Engineer: What surface does this antibody Fv cover on its target, a RelE/StbE family addiction module toxin from Neisseria?

The target is: MLPVEWKLAARLDLIEIIDYIAQENPQAAEKMKRLLDDTAERLGEMPYINRRGRVAGTREKIAHRNYIIVYRITSDKVEILNIVHSRKNYPD

The starting antibody is: VH: QVQLVQSGAEVKKPGSSVKVSCKASGGSFSSESVSWVRQAPGQGLEYLGWIRPGRGRTKYNEKFKGRVTITADKSTSTAYMELSSLRSEDTAVYYCARGEETYLRRNPYFDYWGQGTMVTVSS VL: DVVMTQSPLSLPVTLGQPASISCRSSQSLEFFQGLSLIYWFQQRPGQSPRRLIYKLIGRDSGVPDRFSGSGSGTDFTLKISRVEAEDVGVYYCMQQKYGQSTFGQGTKLEIK

A model of the two together, with the target as the first chain:
């Protein structure tokens, strides 16, 4: 089981997503925060199970119909790189 | 890039209303909040509220709730702030501000500011 | 409501020297893993405010790297490593928590 580290860009993505939701529905925002945080933490258990990402060297976990966790696996940890909206293009 | 252009200066009598416009160009008008902030002469910044033009959702600073109405017209990409029952202490420069939406949505707030609209309330 | 208190309110600084502006919140603003929804703005004389720092430590495009944000909990700081003549103006901190924004009173930075 690999430890999970949130990189700065991913932490900023999470804050932005949760603040956006919370402006209309704080309870939904808290639920989404827990879902994304828990999903990322579990990536350390079976890090290779999810599909390869659109960016070389990354993998993607569909955490919610609207949100994808982009991560990579190093020799000793799982690094959460971004959380992207599933209906928006990246990295294009 | 986002640009915000506001309506011109106004002089108003106490008890009347003022409606300031903020026309946005660039970016996606419907998807980002337009916020309103004011600054009395020689004073600091004071938040009034925001609108999300897509769904018309608003939120107001409680200090101004009941006197401030924020609206938007998606067809002209213009937000409006109306302040009613004007008093002399409402004399201020009124600003609109918003962020630019990116596919990562890193900074949706207060990234771009309008030029300001001076509203003077005098008897 | 969250109250934001800045100090000092007036900050005369010698050119080339560092400057530090403090902002304190009435309640903890911890959001996620050491980040807070704290913003810093600069308002030069006769101009609209300009965002410098977003989400505690993020520097906006075109903002010189001599500006940095830091802090945690209730105590936040904007630092200017070497003050230049163009840095004259009023600096505001702002918190944004769930659509509620509150500005500090402002700090007027002057060259002495």
């Amino acid at each position: 089981m690999l430890p999970v580290e949130w990189k700065l860009a991913a932490r900023l993505d999470l804050i932005e997503i949760i603040d956006y939701i919370a402006q209309e529905n704080p309870q939904a925002a808290e639920k989404m925060k827990r879902l994304l945080d828990d999903t990322a933490e579990r990536l350390g258990e079976m890090p290779y199970i999810n599909r390869r990402g659109r960016v070389a060297g990354t993998r993607e976990k569909i955490a919610h119909r609207n949100y994808i966790i982009v991560y990579r696996i190093t020799s000793d940890k799982v690094e959460i790189l971004n959380i992207v909206h599933s209906r928006k293009n990246y990295p294009d | 890039q986002v640009q915000l252009v506001q309506s011109g200066a106004e002089v108003k009598k106490p008890g009347s209303s003022v409606k300031v416009s903020c026309k946005a160009s660039g970016g996606s008008f419907s998807s980002e909040s337009v916020s309103w902030v004011r600054q009395a002469p020689g004073q600091g910044l004071e938040y009034l509220g925001w609108i999300r033009p897509g769904r018309g959702r608003t939120k107001y600073n409680e200090k101004f709730k009941g006197r401030v109405t924020i609206t938007a017209d998606k067809s002209t990409s213009t937000a409006y702030m109306e302040l009613s029952s004007l008093r002399s202490e409402d004399t201020a420069v009124y600003y609109c501000a918003r962020g630019e939406e990116t596919y990562l949505r890193r900074n949706p707030y207060f990234d771009y500011w309008g030029q300001g609209t001076m509203v003077t309330v005098s008897s | 409501d969250v109250v934001m208190t800045q100090s000092p309110l007036s900050l005369p600084v010698t050119l080339g020297q560092p400057a530090s502006i403090s902002c304190r919140s009435s309640q903890s603003l911890e959001f996620f893993q050491g980040l807070s929804l704290i913003y810093w703005f600069q308002q030069r004389p006769g101009q609209s405010p300009r965002r410098l720092i977003y989400k505690l430590i993020g520097r906006d495009s075109g903002v010189p790297d001599r500006f940095s944000g830091s802090g945690s909990g209730t105590d936040f700081t904007l630092k200017i490593s070497r003050v230049e003549a163009e840095d004259v103006g009023v600096y505001y901190c702002m918190q944004q928590k769930y659509g509620q924004s509150t500005f500090g009173q402002g700090t007027k930075l002057e060259i002495k």

Analyst: Mostly the helix from target Leu8 to Glu24. The light chain covers its greasier early turns, while the heavy chain meets its polar end and reaches target Lys88. Numbering is sequential along each chain. Structures and outcomes alike are computed rather than measured, reflecting how a prediction model rates each variant's interface.

Engineer: The first round changes heavy-chain arginine 57 to phenylalanine. What happens?

Analyst: The arginine lies against target Glu24. The substitution is favored by the calculation and becomes the baseline. Phenylalanine keeps that contact, while heavy-chain Arg55 and Tyr103 gain packing on target Glu24 and Tyr20, respectively. An uncharged ring may let neighboring Arg55 approach the glutamate more easily.

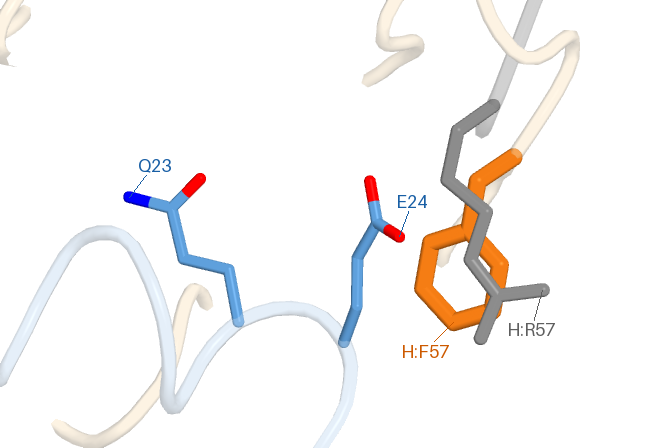
Heavy-chain arginine 57 (gray) to phenylalanine (orange), with target Gln23 and Glu24 (blue). Each close-up shows one of several predicted models, with close polar atoms joined by dashes; the text follows the consensus of the predictions, so the two can differ.

Engineer: What about heavy-chain arginine 105 to asparagine?

Analyst: The arginine only grazes target Glu16. The two designs are about level by the score, so the baseline stays. Asparagine is equally peripheral, which probably explains the tie, although heavy-chain Tyr103 leaves target Tyr20.

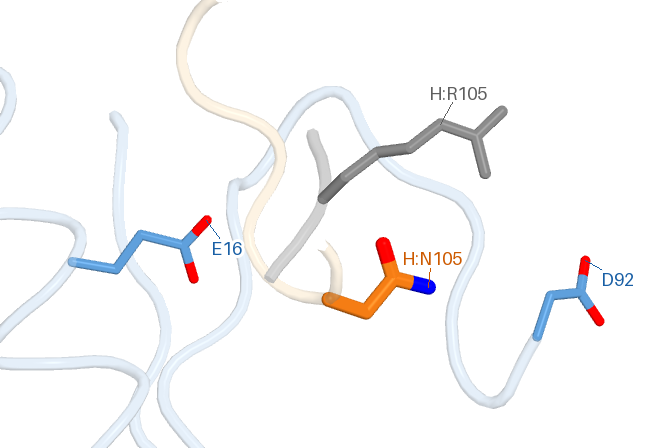
Heavy-chain arginine 105 to asparagine, with target Glu16 and Asp92.

Engineer: And heavy-chain arginine 105 to glycine together with light-chain phenylalanine 31 to isoleucine?

Analyst: The arginine brushes target Glu16. The phenylalanine rests on target Ile15, Ile18 and Asp19, and its backbone hydrogen-bonds to target Lys33. This pair is far superior by the score, and both substitutions carry forward. Glycine makes no lasting contact. Isoleucine keeps all but the Asp19 contact, while light-chain Phe32 and Leu37 leave target Ile15. A compact branched side chain may suit that hydrophobic patch, or glycine may relax its loop, but neither can be credited alone.

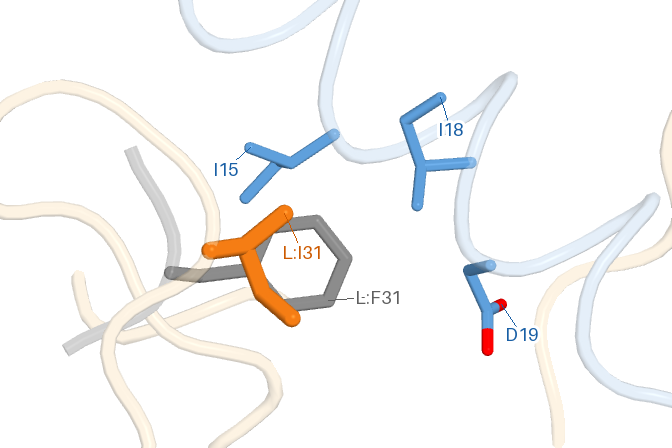
Light-chain phenylalanine 31 to isoleucine, with target Ile15, Ile18 and Asp19.

Engineer: How does light-chain glutamine 33 to tyrosine fare?

Analyst: The glutamine sits against target Trp6 and Arg11, its backbone hydrogen-bonded to the latter. The variant is much less likely to bind, by the model. Tyrosine still touches Arg11 and hydrogen-bonds to target Asp37, but loses Trp6 and the backbone bond. The ring may be too bulky to sit as glutamine does.

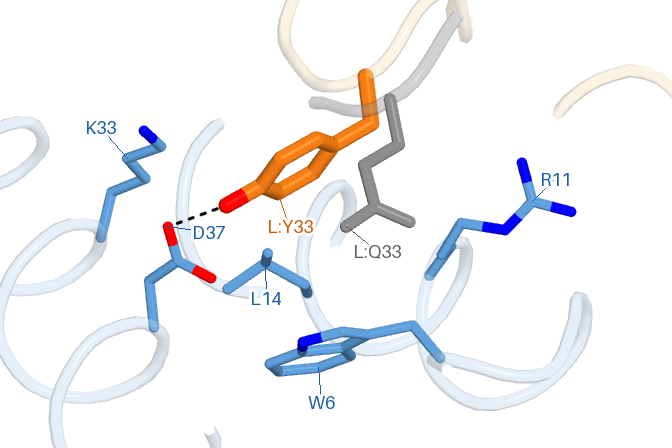
Light-chain glutamine 33 to tyrosine, with target Trp6, Arg11 and Asp37.

Engineer: And light-chain glutamine 33 to aspartate?

Analyst: Compared again with glutamine on target Trp6 and Arg11, this is expected to reduce affinity. Aspartate keeps the backbone bond and forms a salt bridge with Arg11, but loses Trp6. The pose shifts, and light-chain Ile31 lets go of target Ile18 and Lys33. A charge pair apparently cannot replace that fit, so glutamine stays.

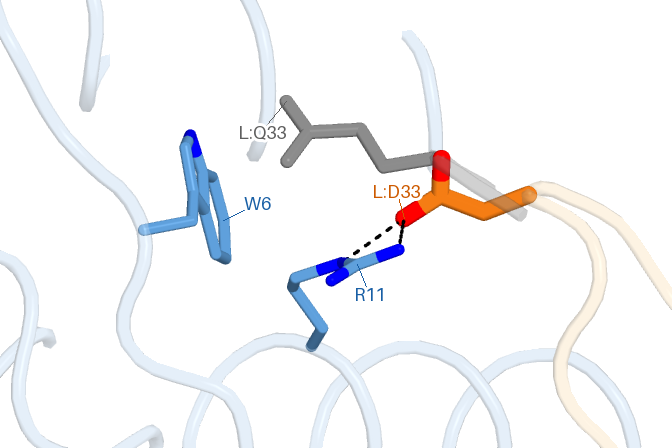
Light-chain glutamine 33 to aspartate, with target Trp6 and Arg11.

Engineer: What does heavy-chain phenylalanine 57 to tyrosine do?

Analyst: The phenylalanine leans on target Glu24. The calculation has no real preference, leaving the baseline unchanged. Tyrosine makes the same contact, suggesting that the ring matters and the hydroxyl adds little.

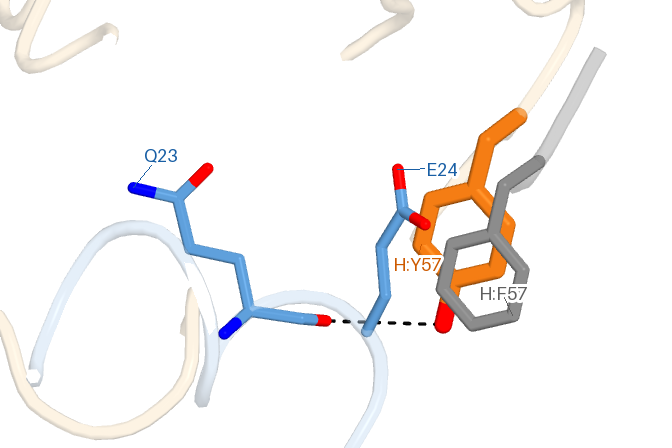
Heavy-chain phenylalanine 57 to tyrosine, with target Gln23 and Glu24.

Engineer: Next is heavy-chain tyrosine 109 to proline.

Analyst: The tyrosine touches and hydrogen-bonds to target Gln23. Predicted affinity is about the same, and the baseline holds. Proline has no steady target contact, and heavy-chain Arg52 loses packing on target Glu24. Perhaps the other heavy-chain residues around Gln23 suffice.

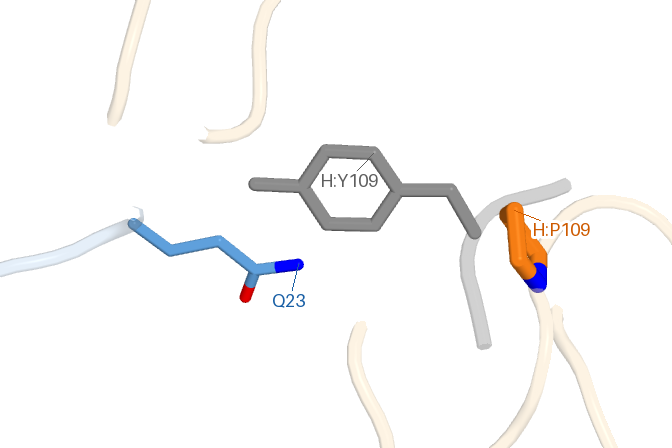
Heavy-chain tyrosine 109 to proline, with target Gln23.

Engineer: How about heavy-chain arginine 55 to tyrosine?

Analyst: The arginine lies along target Glu24 and forms a salt bridge with it. Tyrosine is disfavored by the calculation. It scarcely reaches the glutamate, and the lost charge pair probably outweighs a new backbone hydrogen bond from heavy-chain Tyr103 to target Asn89.

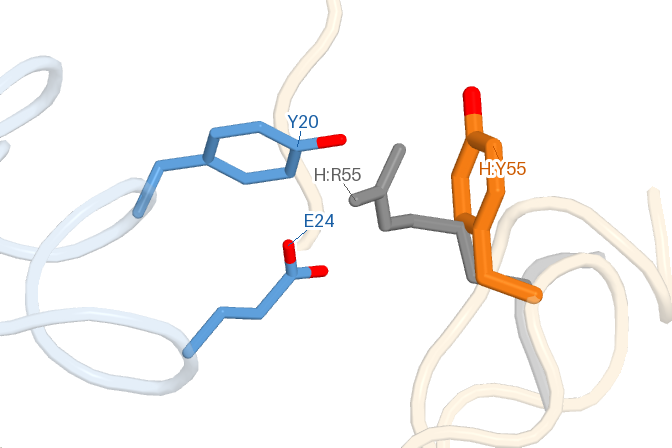
Heavy-chain arginine 55 to tyrosine, with target Tyr20 and Glu24.

Engineer: And heavy-chain arginine 55 to phenylalanine?

Analyst: The starting point is the same bridge to target Glu24. This variant is inferior by the score, so arginine remains. Phenylalanine finds no stable contact, and heavy-chain Arg52 also loses packing on Glu24. A neutral ring seems a poor replacement for the charge here.

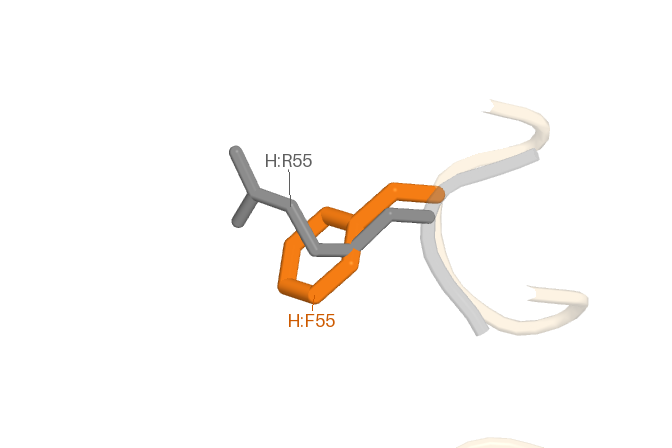
Heavy-chain arginine 55 to phenylalanine, with the old binder laid onto the new pose and no target residue close enough to draw.

Engineer: What follows from heavy-chain tryptophan 50 to glutamate?

Analyst: The tryptophan presses against target Gln23. The substitution is expected to reduce affinity and is dropped. Glutamate hardly meets Gln23, and heavy-chain Arg52 and Arg55 lose packing on target Glu24, although Arg55 gains a hydrogen bond to target Tyr20. The broad ring may support this whole cluster.

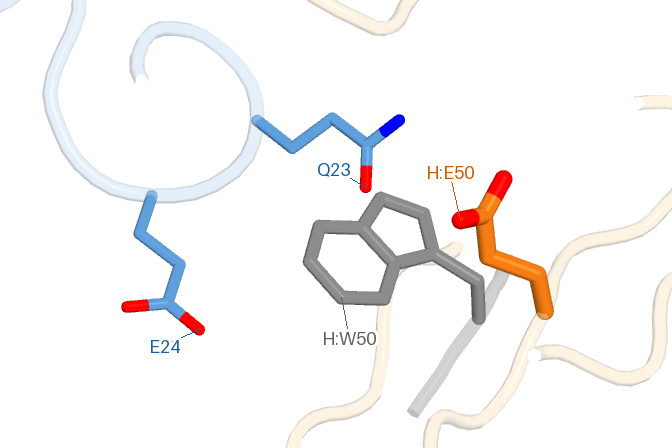
Heavy-chain tryptophan 50 to glutamate, with target Gln23 and Glu24.

Engineer: The next round takes heavy-chain asparagine 107 to tyrosine.

Analyst: The asparagine has no persistent target contact. The variant is about as likely to bind, by the model, and is not adopted. Tyrosine finds no partner either, which probably explains the indifference.

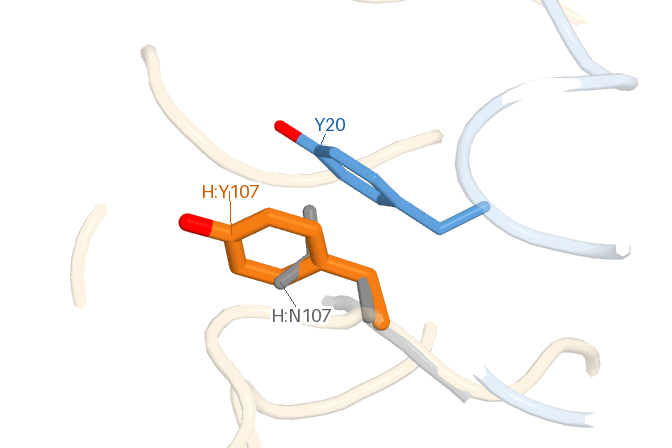
Heavy-chain asparagine 107 to tyrosine, with target Tyr20.

Engineer: What about light-chain phenylalanine 32 to leucine?

Analyst: The ring nestles among target Trp6, Arg11, Leu14 and Asp37. Leucine is strongly disfavored by the calculation, so phenylalanine stays. Leucine trades Trp6 and Asp37 for target Ile15, the pose shifts, and light-chain Ile31 and Gln33 lose their backbone hydrogen bonds. The large flat ring likely seats the entire loop.

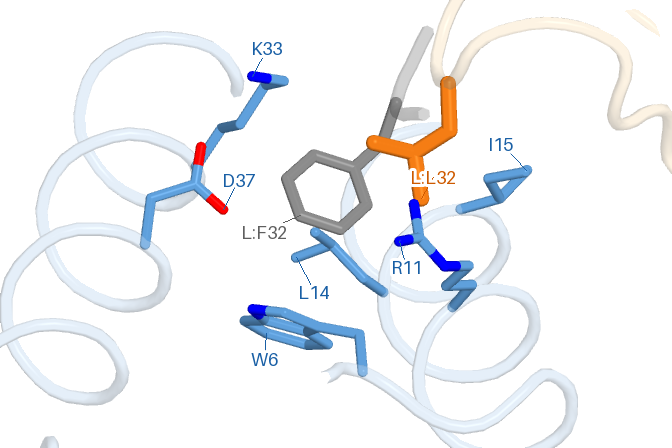
Light-chain phenylalanine 32 to leucine, with target Trp6, Arg11, Leu14, Ile15 and Asp37.

Engineer: And light-chain isoleucine 31 to serine?

Analyst: The isoleucine covers target Ile15 and Ile18, with its backbone bonded to target Lys33. Serine is far inferior by the score and is set aside. It retains only Ile15, and is presumably too small and polar for this patch.

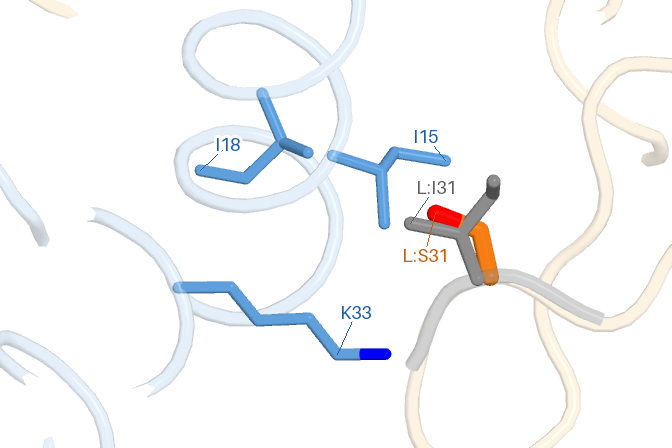
Light-chain isoleucine 31 to serine, with target Ile15, Ile18 and Lys33.

Engineer: How does heavy-chain arginine 55 to lysine compare?

Analyst: The arginine provides packing and a salt bridge at target Glu24. Expected affinity is essentially unchanged, and the baseline stands. Lysine keeps the bridge without the packing. Set beside the aromatic variants, this suggests positive charge is what counts.

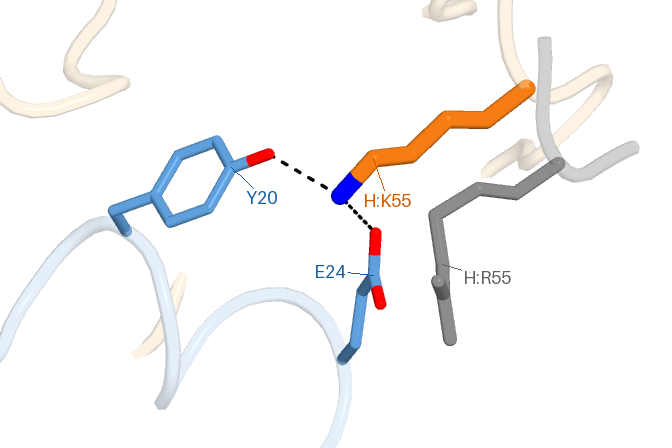
Heavy-chain arginine 55 to lysine, with target Tyr20 and Glu24.

Engineer: What about light-chain tyrosine 98 to asparagine?

Analyst: In the baseline, the tyrosine rests on target Pro26. The substitution is expected to enhance affinity and is kept. Asparagine still meets Pro26. Heavy-chain Lys59 gains a hydrogen bond to the backbone of target Gln23, and the backbone of heavy-chain Arg106 gains one to target Glu16, while some packing on target Glu16 and Glu24 is lost. The smaller residue may let the heavy chain settle differently, though its own contact does not explain the gain.

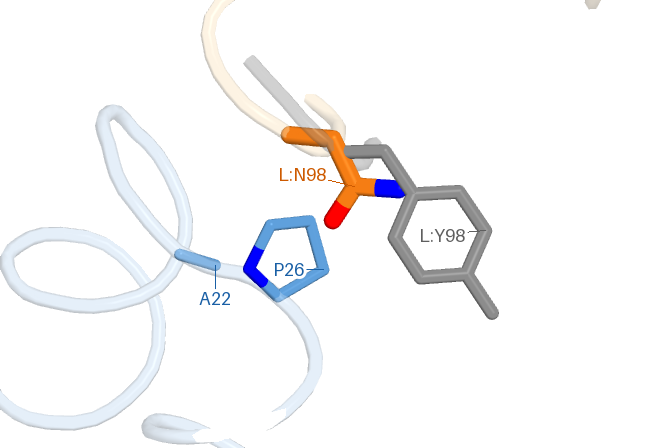
Light-chain tyrosine 98 to asparagine, with target Ala22 and Pro26.

Engineer: Which design is best overall?

Analyst: The one combining heavy-chain Phe57 and Gly105 with light-chain Ile31 and Asn98. It is far superior to the start by the score, with a confidently predicted interface.

Its sequence is: VH: QVQLVQSGAEVKKPGSSVKVSCKASGGSFSSESVSWVRQAPGQGLEYLGWIRPGRGFTKYNEKFKGRVTITADKSTSTAYMELSSLRSEDTAVYYCARGEETYLGRNPYFDYWGQGTMVTVSS VL: DVVMTQSPLSLPVTLGQPASISCRSSQSLEIFQGLSLIYWFQQRPGQSPRRLIYKLIGRDSGVPDRFSGSGSGTDFTLKISRVEAEDVGVYYCMQQKNGQSTFGQGTKLEIK

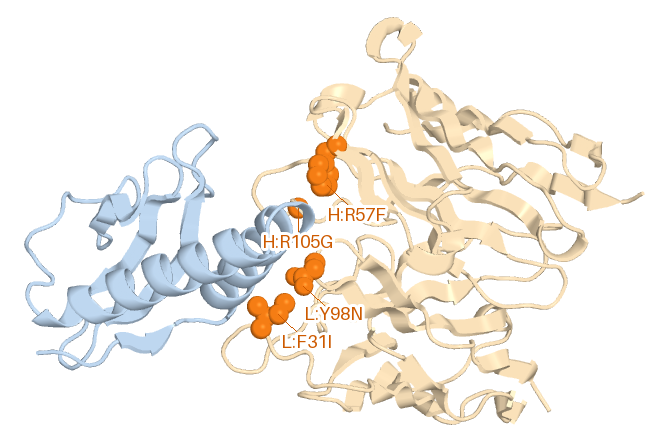
The whole final complex, with the target pale blue, the binder pale orange and side chains that differ from the start as orange spheres.

Engineer: So what does this target want from a binder?

Analyst: The predictions favor a closely fitted light-chain loop: hydrophobic Ile31 on target Ile15 and Ile18, with aromatic Phe32 and slender, neutral Gln33 on target Trp6 and Arg11. At light-chain 98, they prefer asparagine to tyrosine.

Around target Gln23 and Glu24, they favor a heavy chain with tryptophan at 50, a positive charge at 55 and an aromatic ring at 57. Heavy-chain 105, 107 and 109 appear more tolerant. By the model, avoid removing that charge, making heavy-chain 50 acidic, or disturbing the light-chain loop's packing and backbone hydrogen bonds, even in exchange for a new salt bridge.